Side-chain changes in a minibinder against YvfD

The target is the polysaccharide biosynthesis acetyltransferase YvfD from Bacillales.

Target sequence: MKYILIGDSGHGKVIEDCIRANGHQVIAKLDDKYQSIFQEDIYTKGPISAVENILDEETKVVISIGHNQIRKKIVERLQLTSACYGTVVHPSAIVSSSSTIANGTVVMPNVVINADCIVGNHVILNTSCIIEHDCIVHDFAHISPGAVLTGGVSVDEGTQIGARSSVNPSIQIGKWTTIGAGSAVINDIPDYVTAVGVPAKLIKERRIFSE

Starting minibinder, 73 residues: DVRAALRAARGDPEKQREIMMEYGEEEAEEYAEENGIELTEDAMDEIAEAVDDMVVNYNQDVDDLLAVIRFLN

Backbone model:
């Protein structure tokens, strides 16, 4: 399988390593910092719009941008069918056969996904995070390195769970929320907030961008 | 450079936020000028939100901030 990365930065390097670990190849790295299409080493590089020139039946697209809102903006801009997006699972990840992972999602090394989990589109399950049984991780969420979702946790769209945070069983965390690194989440968390600490406390309301 | 300034401010999240905001604003202005893009209030708020998220996650990798800047339009 050949891959086109949207985003050419540090996060893309980690995703490329995952793709190579599966015996697959990155053939293009597209980013709007490039003004025109060119060849660099084995890669075609260029603006994001060049994806239409490269995409075919033997290629998959992965958005290698860590920022959840930007990842969603790119999906909306490209208007590609969901089937165009690849799902990358590092060979060292342990994924229950009863769990599902949707398109565009990347599962980093040493991730564990236990029974009956549902992982949405364009999710980042980052290095060594643990998704216990019956969890739901919605589209564009990011579960940061070493974070633990215990049984029955729901993480809504676009939310980031910070590195080495823990979330108690059956907790629901709202959309477009940020849980700071090292937090212990013991209560449900609303949409559009930032919570930090042990136990996690709300410290601000996040902005909802409108005119 | 900004990376050296962030290292010197290690352990001081408020100072690191200030450093990243100043850098982000400067880079956004330069990117917008080079690419003919208007910097809206929403774009600048988006940069501020990205910096705030980086602070609470102890993320000092300014390349992540530059990525946000490149997608402001």
């Amino acid at each position: 399988m050949k891959y086109i990365l949207i985003g050419d930065s540090g996060h893309g390097k980690v995703i490329e390593d995952c793709i190579r670990a599966n015996g697959h190849q990155v053939i293009a790295k597209l980013d709007d910092k490039y003004q025109s299409i060119f060849q660099e080493d084995i890669y075609t590089k260029g603006p994001i719009s060049a994806v239409e020139n490269i995409l075919d039946e033997e290629t998959k697209v992965v958005i290698s941008i860590g920022h959840n809102q930007i990842r969603k903006k790119i999906v909306e801009r490209l208007q590609l069918t969901s089937a165009c997006y690849g799902t990358v699972v590092h060979p060292s990840a342990i994924v229950s056969s009863s769990s599902t992972i949707a398109n565009g999602t990347v599962v980093m090394p040493n991730v564990v996904i236990n029974a009956d989990c549902i992982v949405g589109n364009h999710v980042i399950l980052n290095t060594s995070c643990i998704i216990e049984h019956d969890c739901i991780v919605h589209d564009f969420a990011h579960i940061s390195p070493g974070a633990v979702l215990t049984g029955g946790v729901s993480v809504d769209e676009g939310t980031q769970i910070g590195a080495r945070s823990s979330v108690n069983p059956s907790i629901q965390i709202g959309k477009w929320t940020t849980i700071g690194a090292g937090s212990a989440v013991i209560n449900d968390i609303p949409d559009y907030v930032t919570a930090v600490g042990v136990p996690a406390k709300l410290i601000k309301e996040r902005r909802i961008f409108s005119e | 450079d900004v990376r050296a300034a962030l290292r010197a401010a290690r352990g001081d999240p408020e100072k690191q936020r200030e450093i990243m905001m100043e850098y982000g604003e400067e880079e956004a202005e330069e990117y917008a000028e080079e690419n003919g893009i208007e910097l809206t209030e929403d774009a600048m708020d988006e940069i501020a939100e990205a910096v705030d998220d980086m602070v609470v996650n102890y993320n000092q990798d300014v390349d992540d901030l530059l990525a946000v800047i490149r997608f402001l339009n």

All structures and outcomes described here are computed predictions, and none has been measured in an experiment.

1. The first variant is A48L+R70N. In the starting binder, Ala48 on helix 3 only grazes target Arg207, while Arg70 on helix 4 forms a salt bridge with target Asp31. The pair is a predicted loss for binding, so the starting design remains the incumbent, the best so far. Neither new residue holds a lasting contact with the target. The missing salt bridge is the likeliest cost, since asparagine is short and uncharged.

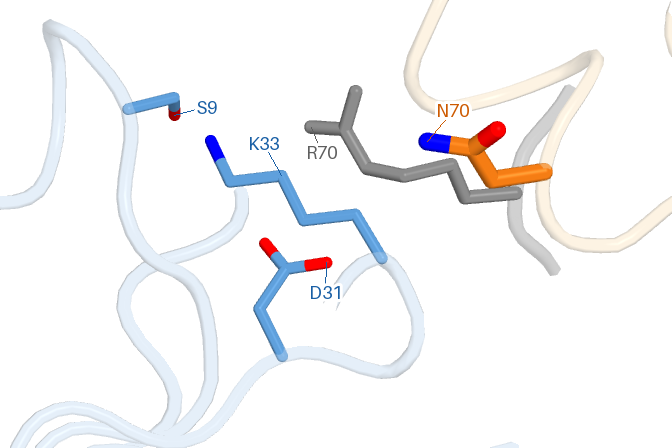
R70N, with the old side chain in gray, the new one in orange, and target Ser9, Asp31 and Lys33 in blue. The close-ups each come from a single predicted structure, whose polar contacts are dashed; the description keeps to bonds found in a majority of the models.

2. D45G+D53N+N57R alters helix 3. Binder Asp45 pairs with target Arg207, Asp53 engages target Arg206 and Thr178, and Asn57 hydrogen-bonds to the backbone of target Ala181. Predicted affinity after these changes is reduced. Both salt bridges disappear, although Asn53 keeps its hydrogen bond to target Thr178 and Arg57 makes one to target Gln160. Removing two acids and adding a base probably suits this positively charged surface poorly.

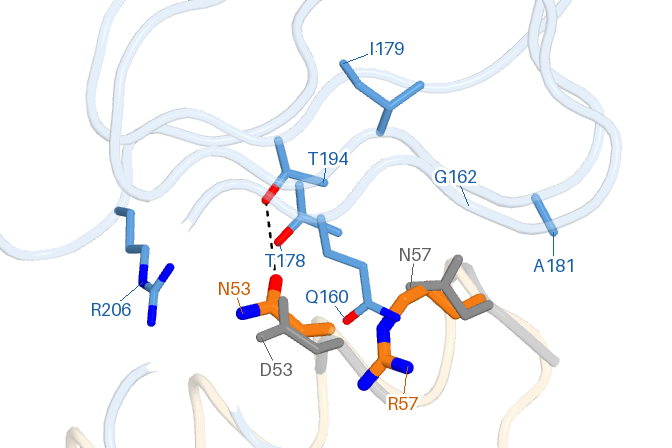
N57R and D53N, with target Gln160, Thr178, Ala181 and Arg206 among the residues drawn.

3. In Y31R+A48M+V56A, only binder Val56 starts with substantial contacts, resting against target Gly180, Thr194 and Val196 and sharing a backbone hydrogen bond with target Ala181. With the incumbent as the baseline, the variant lowers modelled affinity. Ala56 keeps the hydrogen bond but loses the packing, and neither Arg31 nor Met48 settles on the target. Alanine seems too small to fill valine's place.

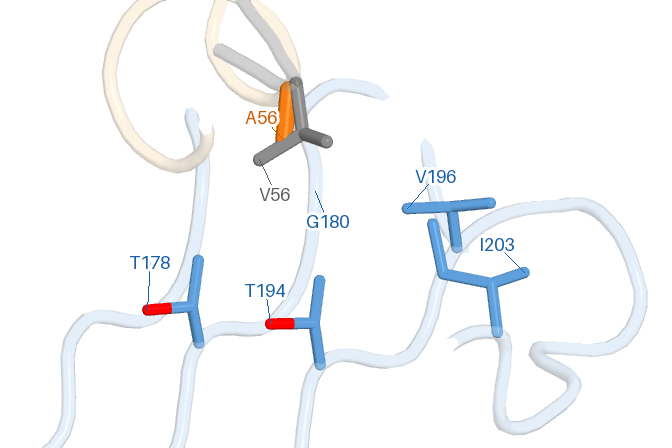
V56A beside target Thr178, Gly180, Thr194 and Val196.

4. N59L changes a residue in the binder loop between helices 3 and 4, where Asn59 has no stable target contact. As modelled, it is a loss for binding. Leu59 finds no partner either. Elsewhere, binder Asp64 comes to rest on target Gly66, and binder Asn57 loses its hydrogen bond to target Ala181. These shifts do not clearly explain the result, though a leucine with nothing to cover may be unfavorable.

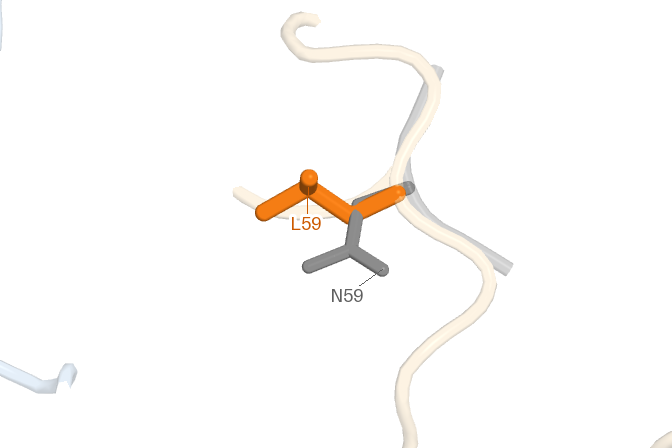
N59L, with no target residue near enough to be drawn.

5. E49Q+N57T returns to helix 3, where Glu49 forms salt bridges with target Lys204 and Arg206, and Asn57 bonds to the backbone of target Ala181. Computed affinity is improved, and this variant becomes the incumbent. Gln49 retains packing against target Arg206 and Phe209 and hydrogen-bonds to the backbone of target Arg207, while Thr57 lies against target Gln160. Binder Asp42 gains a salt bridge with target Arg207, and binder Asp63 and Asp64 bond to the backbones of target Gly10 and Gly66, respectively. Better seating across the interface may outweigh the lost interactions, but neither change can be credited alone.

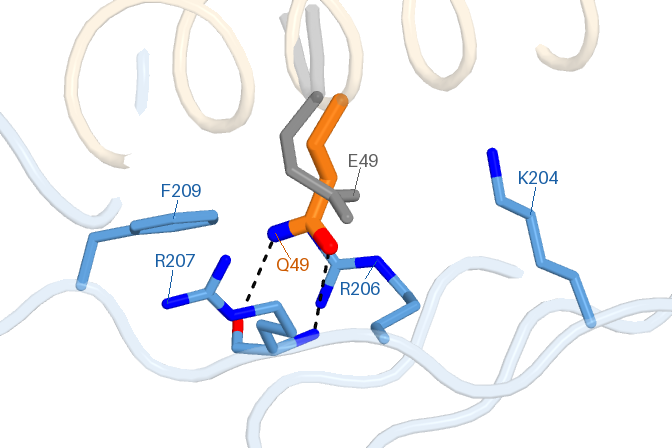
E49Q among target Lys204, Arg206, Arg207 and Phe209.

6. D45E+V68T lengthens the binder acid that meets target Arg207 and Phe209, and replaces a helix 4 valine lying against target His67 and Ile70. Relative to the incumbent, it lowers predicted affinity. Glu45 preserves the aspartate's contacts, whereas Thr68 keeps only target Ile70. A hydroxyl in place of a methyl may weaken this nonpolar packing, though the longer acid could also carry a cost.

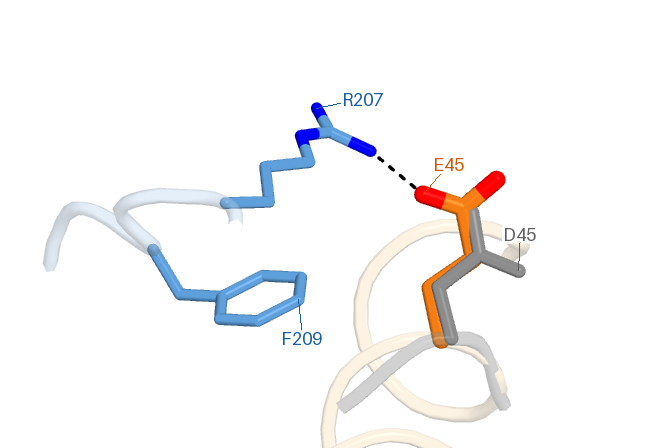
D45E next to target Arg207 and Phe209.

7. D63W replaces a helix 4 aspartate that touches target Ser9 and hydrogen-bonds to the backbone of target Gly10. The prediction is roughly a non-event for binding, and the incumbent stays. Trp63 still touches target Ser9 but lacks the hydrogen bond, and binder Phe71 slips off target Lys73. The bond appears dispensable, or else the large ring makes up for it.

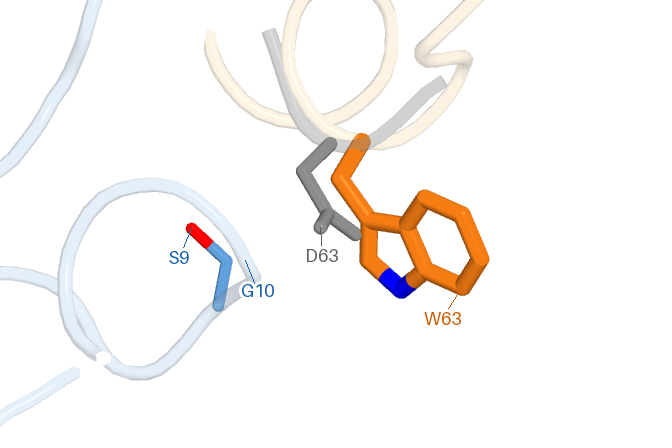
D63W beside target Ser9 and Gly10.

8. D64A+A67L+F71L lies wholly in helix 4. Binder Asp64 bonds to the backbones of target Gly66 and His67, Ala67 touches target Ile65, and Phe71 spans target Ile70, Lys73, Ile74 and Arg77. Expected affinity is reduced. Ala64 loses the hydrogen bonds, Leu67 stays on target Ile65, and Leu71 reaches only target Ile70. Leucine probably cannot cover the patch as the broad aromatic ring does, although the other changes may contribute.

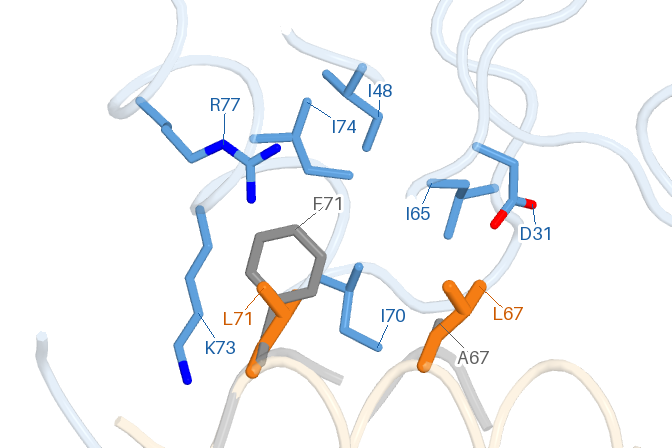
F71L and A67L, with target residues including Ile65, Ile70, Lys73, Ile74 and Arg77.

9. A50Y+D52N changes two helix 3 residues: Ala50, which brushes target His67, and Asp52, which pairs with target Lys204. Against the incumbent, the variant lowers computed affinity. Tyr50 leans on target His67, but Asn52 has no lasting partner, and binder Asp63 and Asp64 lose their bonds to target Gly10 and Gly66. The lost charge pair, or displacement of helix 4 by the bulky tyrosine, could be responsible.

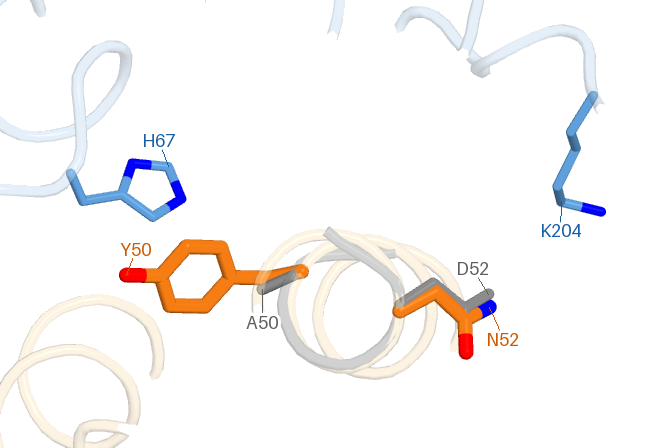
A50Y and D52N with target His67 and Lys204.

10. E46K+V56I+V68W involves both contact helices. Binder Glu46 forms a salt bridge with target Lys73 and touches target Phe209, Val56 rests on target Gly180 and Val196, and Val68 on target His67 and Ile70. The result is a large predicted loss for binding. Lys46 now places a positive charge close to target Lys73. Ile56 shifts its packing to target Thr194, and Trp68 adds contacts with target Gln69 and Lys73. Turning attraction into repulsion is the most plausible cause, and the added packing does not rescue the variant.

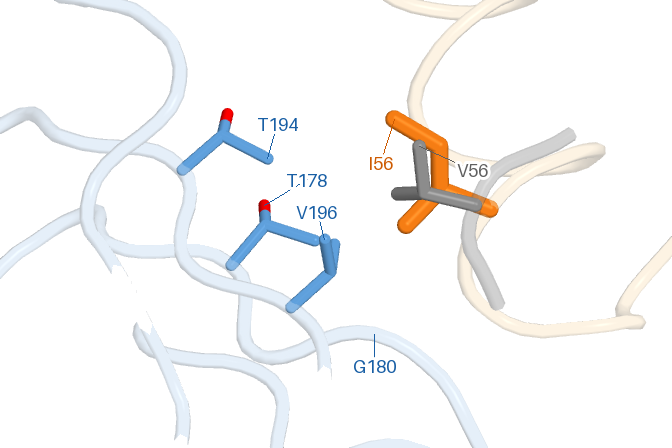
V56I beside target Thr178, Gly180, Thr194 and Val196.

11. D64S+A67M replaces the binder aspartate bonded to target Gly66 and His67 and the alanine touching target Ile65. Modelled affinity is essentially unchanged, and the incumbent is kept. Ser64 makes no persistent contact, Met67 stays on target Ile65, and binder Thr57, Asp63 and Val68 also give up interactions. Either these contacts are worth little or methionine compensates for them. This makes the loss of Asp64 a less convincing explanation for variant 8.

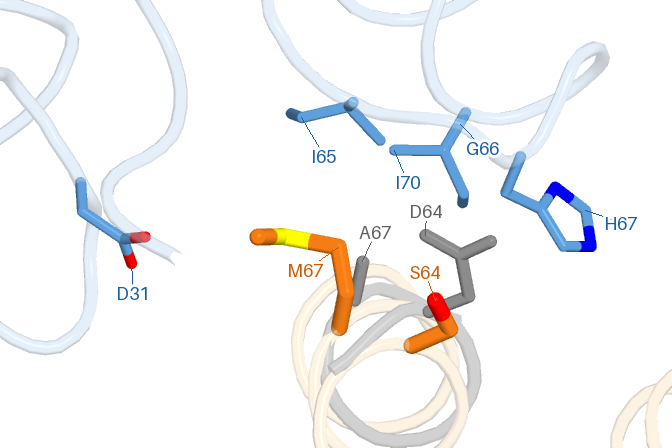
A67M and D64S near target Ile65, Gly66, His67 and Ile70.

12. D63F puts another aromatic ring in place of the binder aspartate that contacts target Ser9 and Gly10. It keeps predicted affinity near the incumbent's baseline and is not carried forward. Phe63 touches target Ser9 without bonding to Gly10, and binder Asp64 lets go of target Gly66. Together with D63W, this suggests a tolerant position where extra bulk earns nothing.

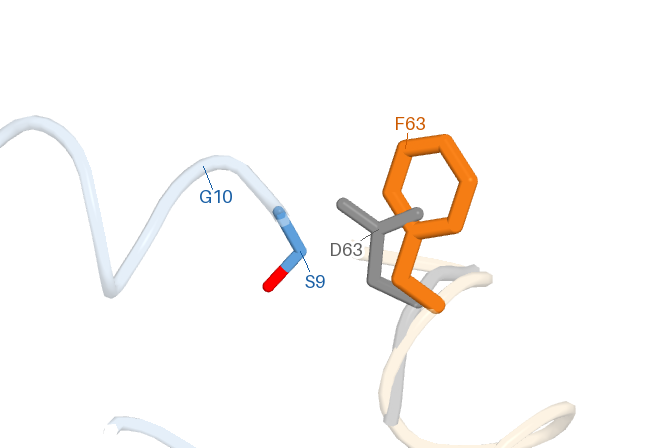
D63F beside target Ser9 and Gly10.

13. D45E+E46P+V68E changes the binder acids paired with target Arg207 and Lys73, along with the valine on target His67 and Ile70. By prediction, the combination is a loss for binding. Glu45 keeps its salt bridge, Pro46 retains only target Phe209, and Glu68 only target Ile70. There are several likely costs: proline removes a charge pair and tends to distort helices, and glutamate brings a charge against a nonpolar side chain.

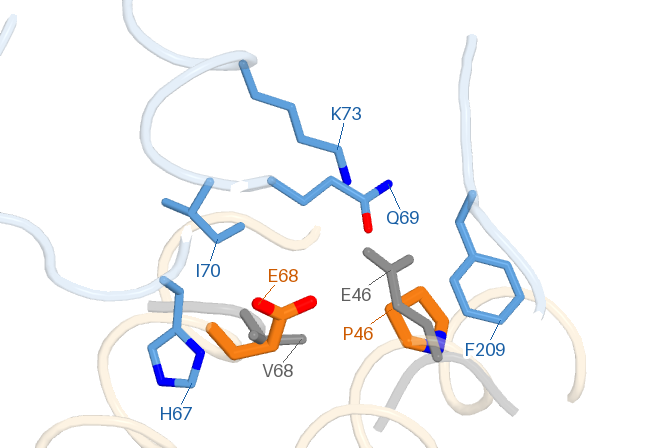
V68E and E46P with target His67, Ile70, Lys73 and Phe209.

14. Y58G removes the side chain of a binder loop tyrosine that lies against target Ala181. Predicted affinity is improved, and the variant becomes the incumbent. Gly58 has no regular target contact, while binder Ala67 takes over from Val68 in touching target Ile70. The contacts do not explain the gain. Glycine allows backbone angles that other residues disfavor, so it may let the loop and its flanking helices settle more comfortably.

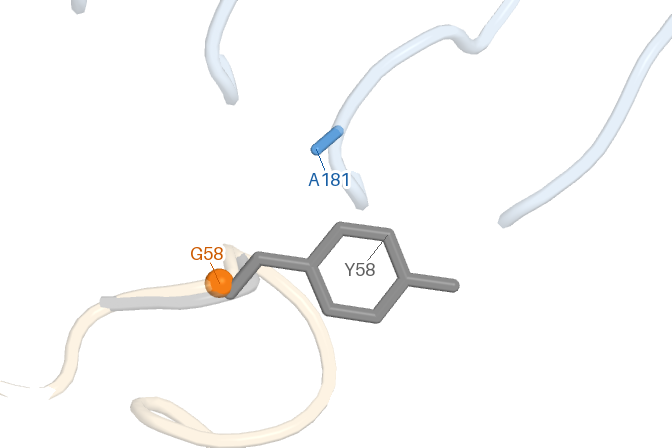
Y58G next to target Ala181.

15. In E34R+D45Y+Q49D, binder Glu34 on helix 2 has no fixed target partner, Asp45 pairs with target Arg207, and Gln49 bonds to that arginine's backbone. The latter two also touch target Phe209. Compared with the incumbent, the variant lowers expected affinity. Arg34 stays unengaged, Tyr45 trades the salt bridge for packing and a bond to the backbone of target Arg207, and Asp49 pairs with target Lys204 and Arg206. Both leave target Phe209. As in variant 5, salt bridges from position 49 seem no better than what glutamine offers.

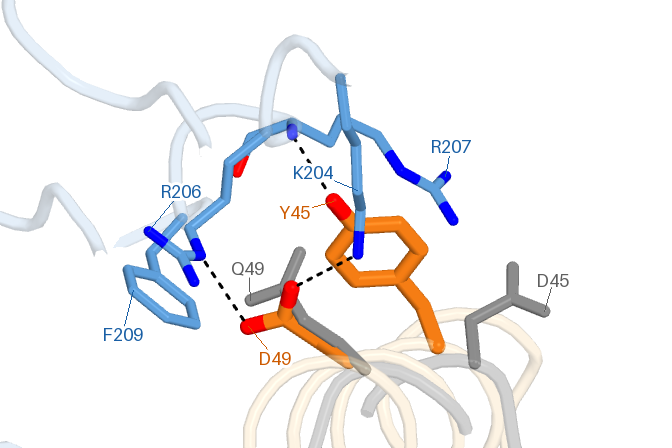
Q49D and D45Y among target Lys204, Arg206, Arg207 and Phe209.

16. Q16E+N59L+Q60P changes Gln16 on helix 2 and Asn59 and Gln60 in the binder loop, none of which holds on to the target. It is a computed gain for binding and becomes the incumbent. Leu59 now packs against target Pro145, while Glu16 and Pro60 make no lasting contact. Binder Thr57 gains a backbone hydrogen bond with target Ala163, Ala67 moves from target Ile70 to Ile65, and Val56 leaves target Val196. N59L alone is unfavorable in variant 4, so context appears to matter. Gly58 and the rigid Pro60 may shape the loop so that leucine reaches a nonpolar partner.

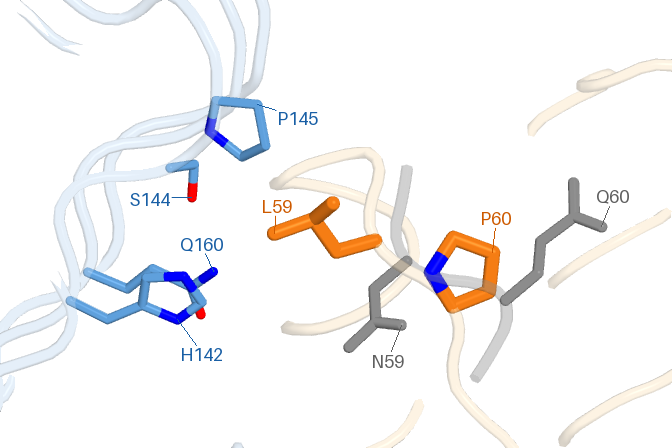
N59L and Q60P near target His142, Ser144, Pro145 and Gln160.

17. Q49V+F71M replaces the binder glutamine that engages target Arg206, Arg207 and Phe209, and the ring that covers target Ile70, Lys73, Ile74 and Arg77. Modelled affinity is reduced. Val49 keeps only target Phe209, and its side chain cannot hydrogen-bond. Met71 reaches target Ile70 and Lys73 but misses Ile74 and Arg77. Both changes shrink the area of contact, and either may account for the result.

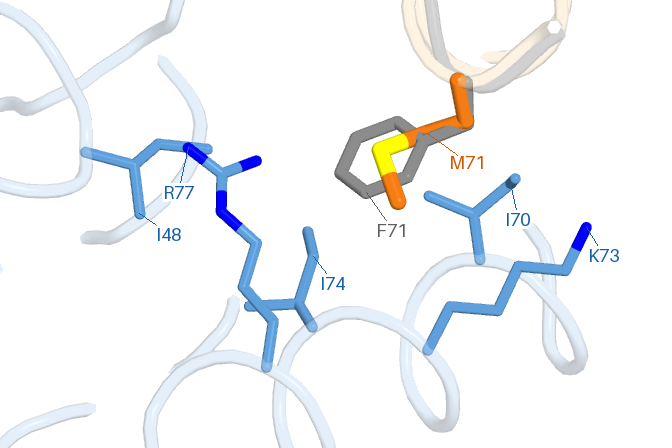
F71M with target Ile48, Ile70, Lys73, Ile74 and Arg77.

18. E46G removes the helix 3 side chain that pairs with target Lys73 and rests on target Phe209. With the incumbent as the baseline, it lowers predicted affinity. The salt bridge is gone, Gly46 scarcely reaches target Phe209, and binder Asp45 and Gln49 also lose that ring. This single change isolates the value of Glu46, which probably combines charge pairing, packing and a steadier helix than glycine allows.

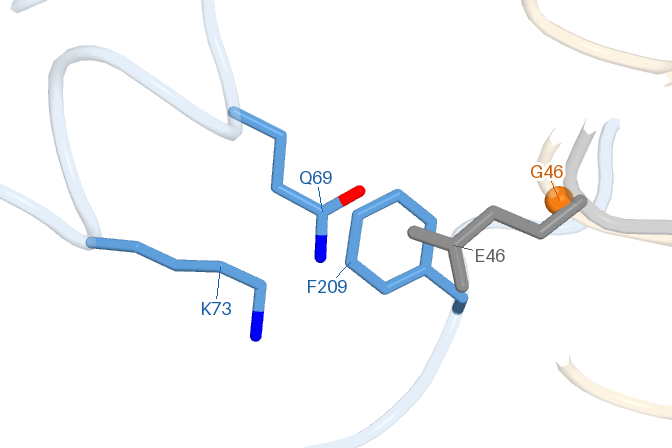
E46G beside target Gln69, Lys73 and Phe209.

The best design overall is variant 16, which carries Q16E+E49Q+N57T+Y58G+N59L+Q60P and is predicted to bind far better than the start, with a confidently modelled interface.

Final sequence: DVRAALRAARGDPEKEREIMMEYGEEEAEEYAEENGIELTEDAMDEIAQAVDDMVVTGLPDVDDLLAVIRFLN

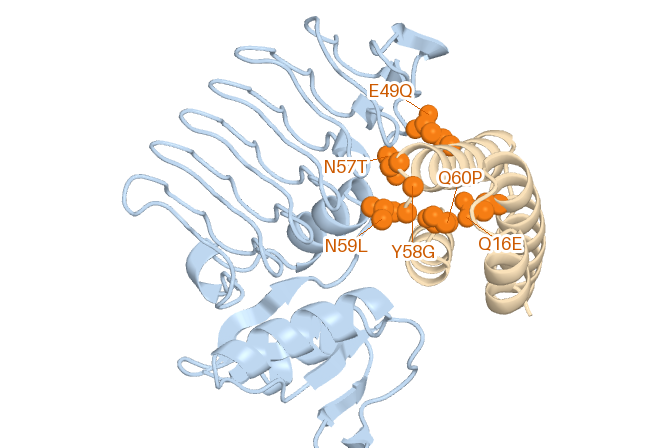
The final complex, with the target in pale blue, the binder in pale orange, and side chains that differ from the start as orange spheres.

Against this target, the predictions favor an acidic face on binder helix 3: Asp42 and Asp45 for target Arg207, Glu46 for target Lys73, Asp52 for target Lys204, and Asp53 for target Arg206. The evidence is clearest for Glu46. Binder position 49 is the exception, where the favored designs use neutral glutamine to pack against target Arg206 and Phe209 and bond to the target backbone.

Around the binder loop, they favor Val56, Thr57 and Gly58, with Leu59 on target Pro145 when accompanied by Pro60. On helix 4, they favor nonpolar Val68 and aromatic Phe71 over the patch around target Ile70, and Arg70 opposite target Asp31. Binder position 63 tolerates aromatic residues, and positions 64 and 67 accept serine and methionine together, without predicted gain.

The predictions argue against removing the helix 3 aspartates or Glu46, and especially against a positive charge facing target Lys73. They also disfavor glycine or proline within that acidic stretch, smaller side chains at binder positions 56 and 71, and polar ones at 68, although most of these cautions rest on variants with several changes at once.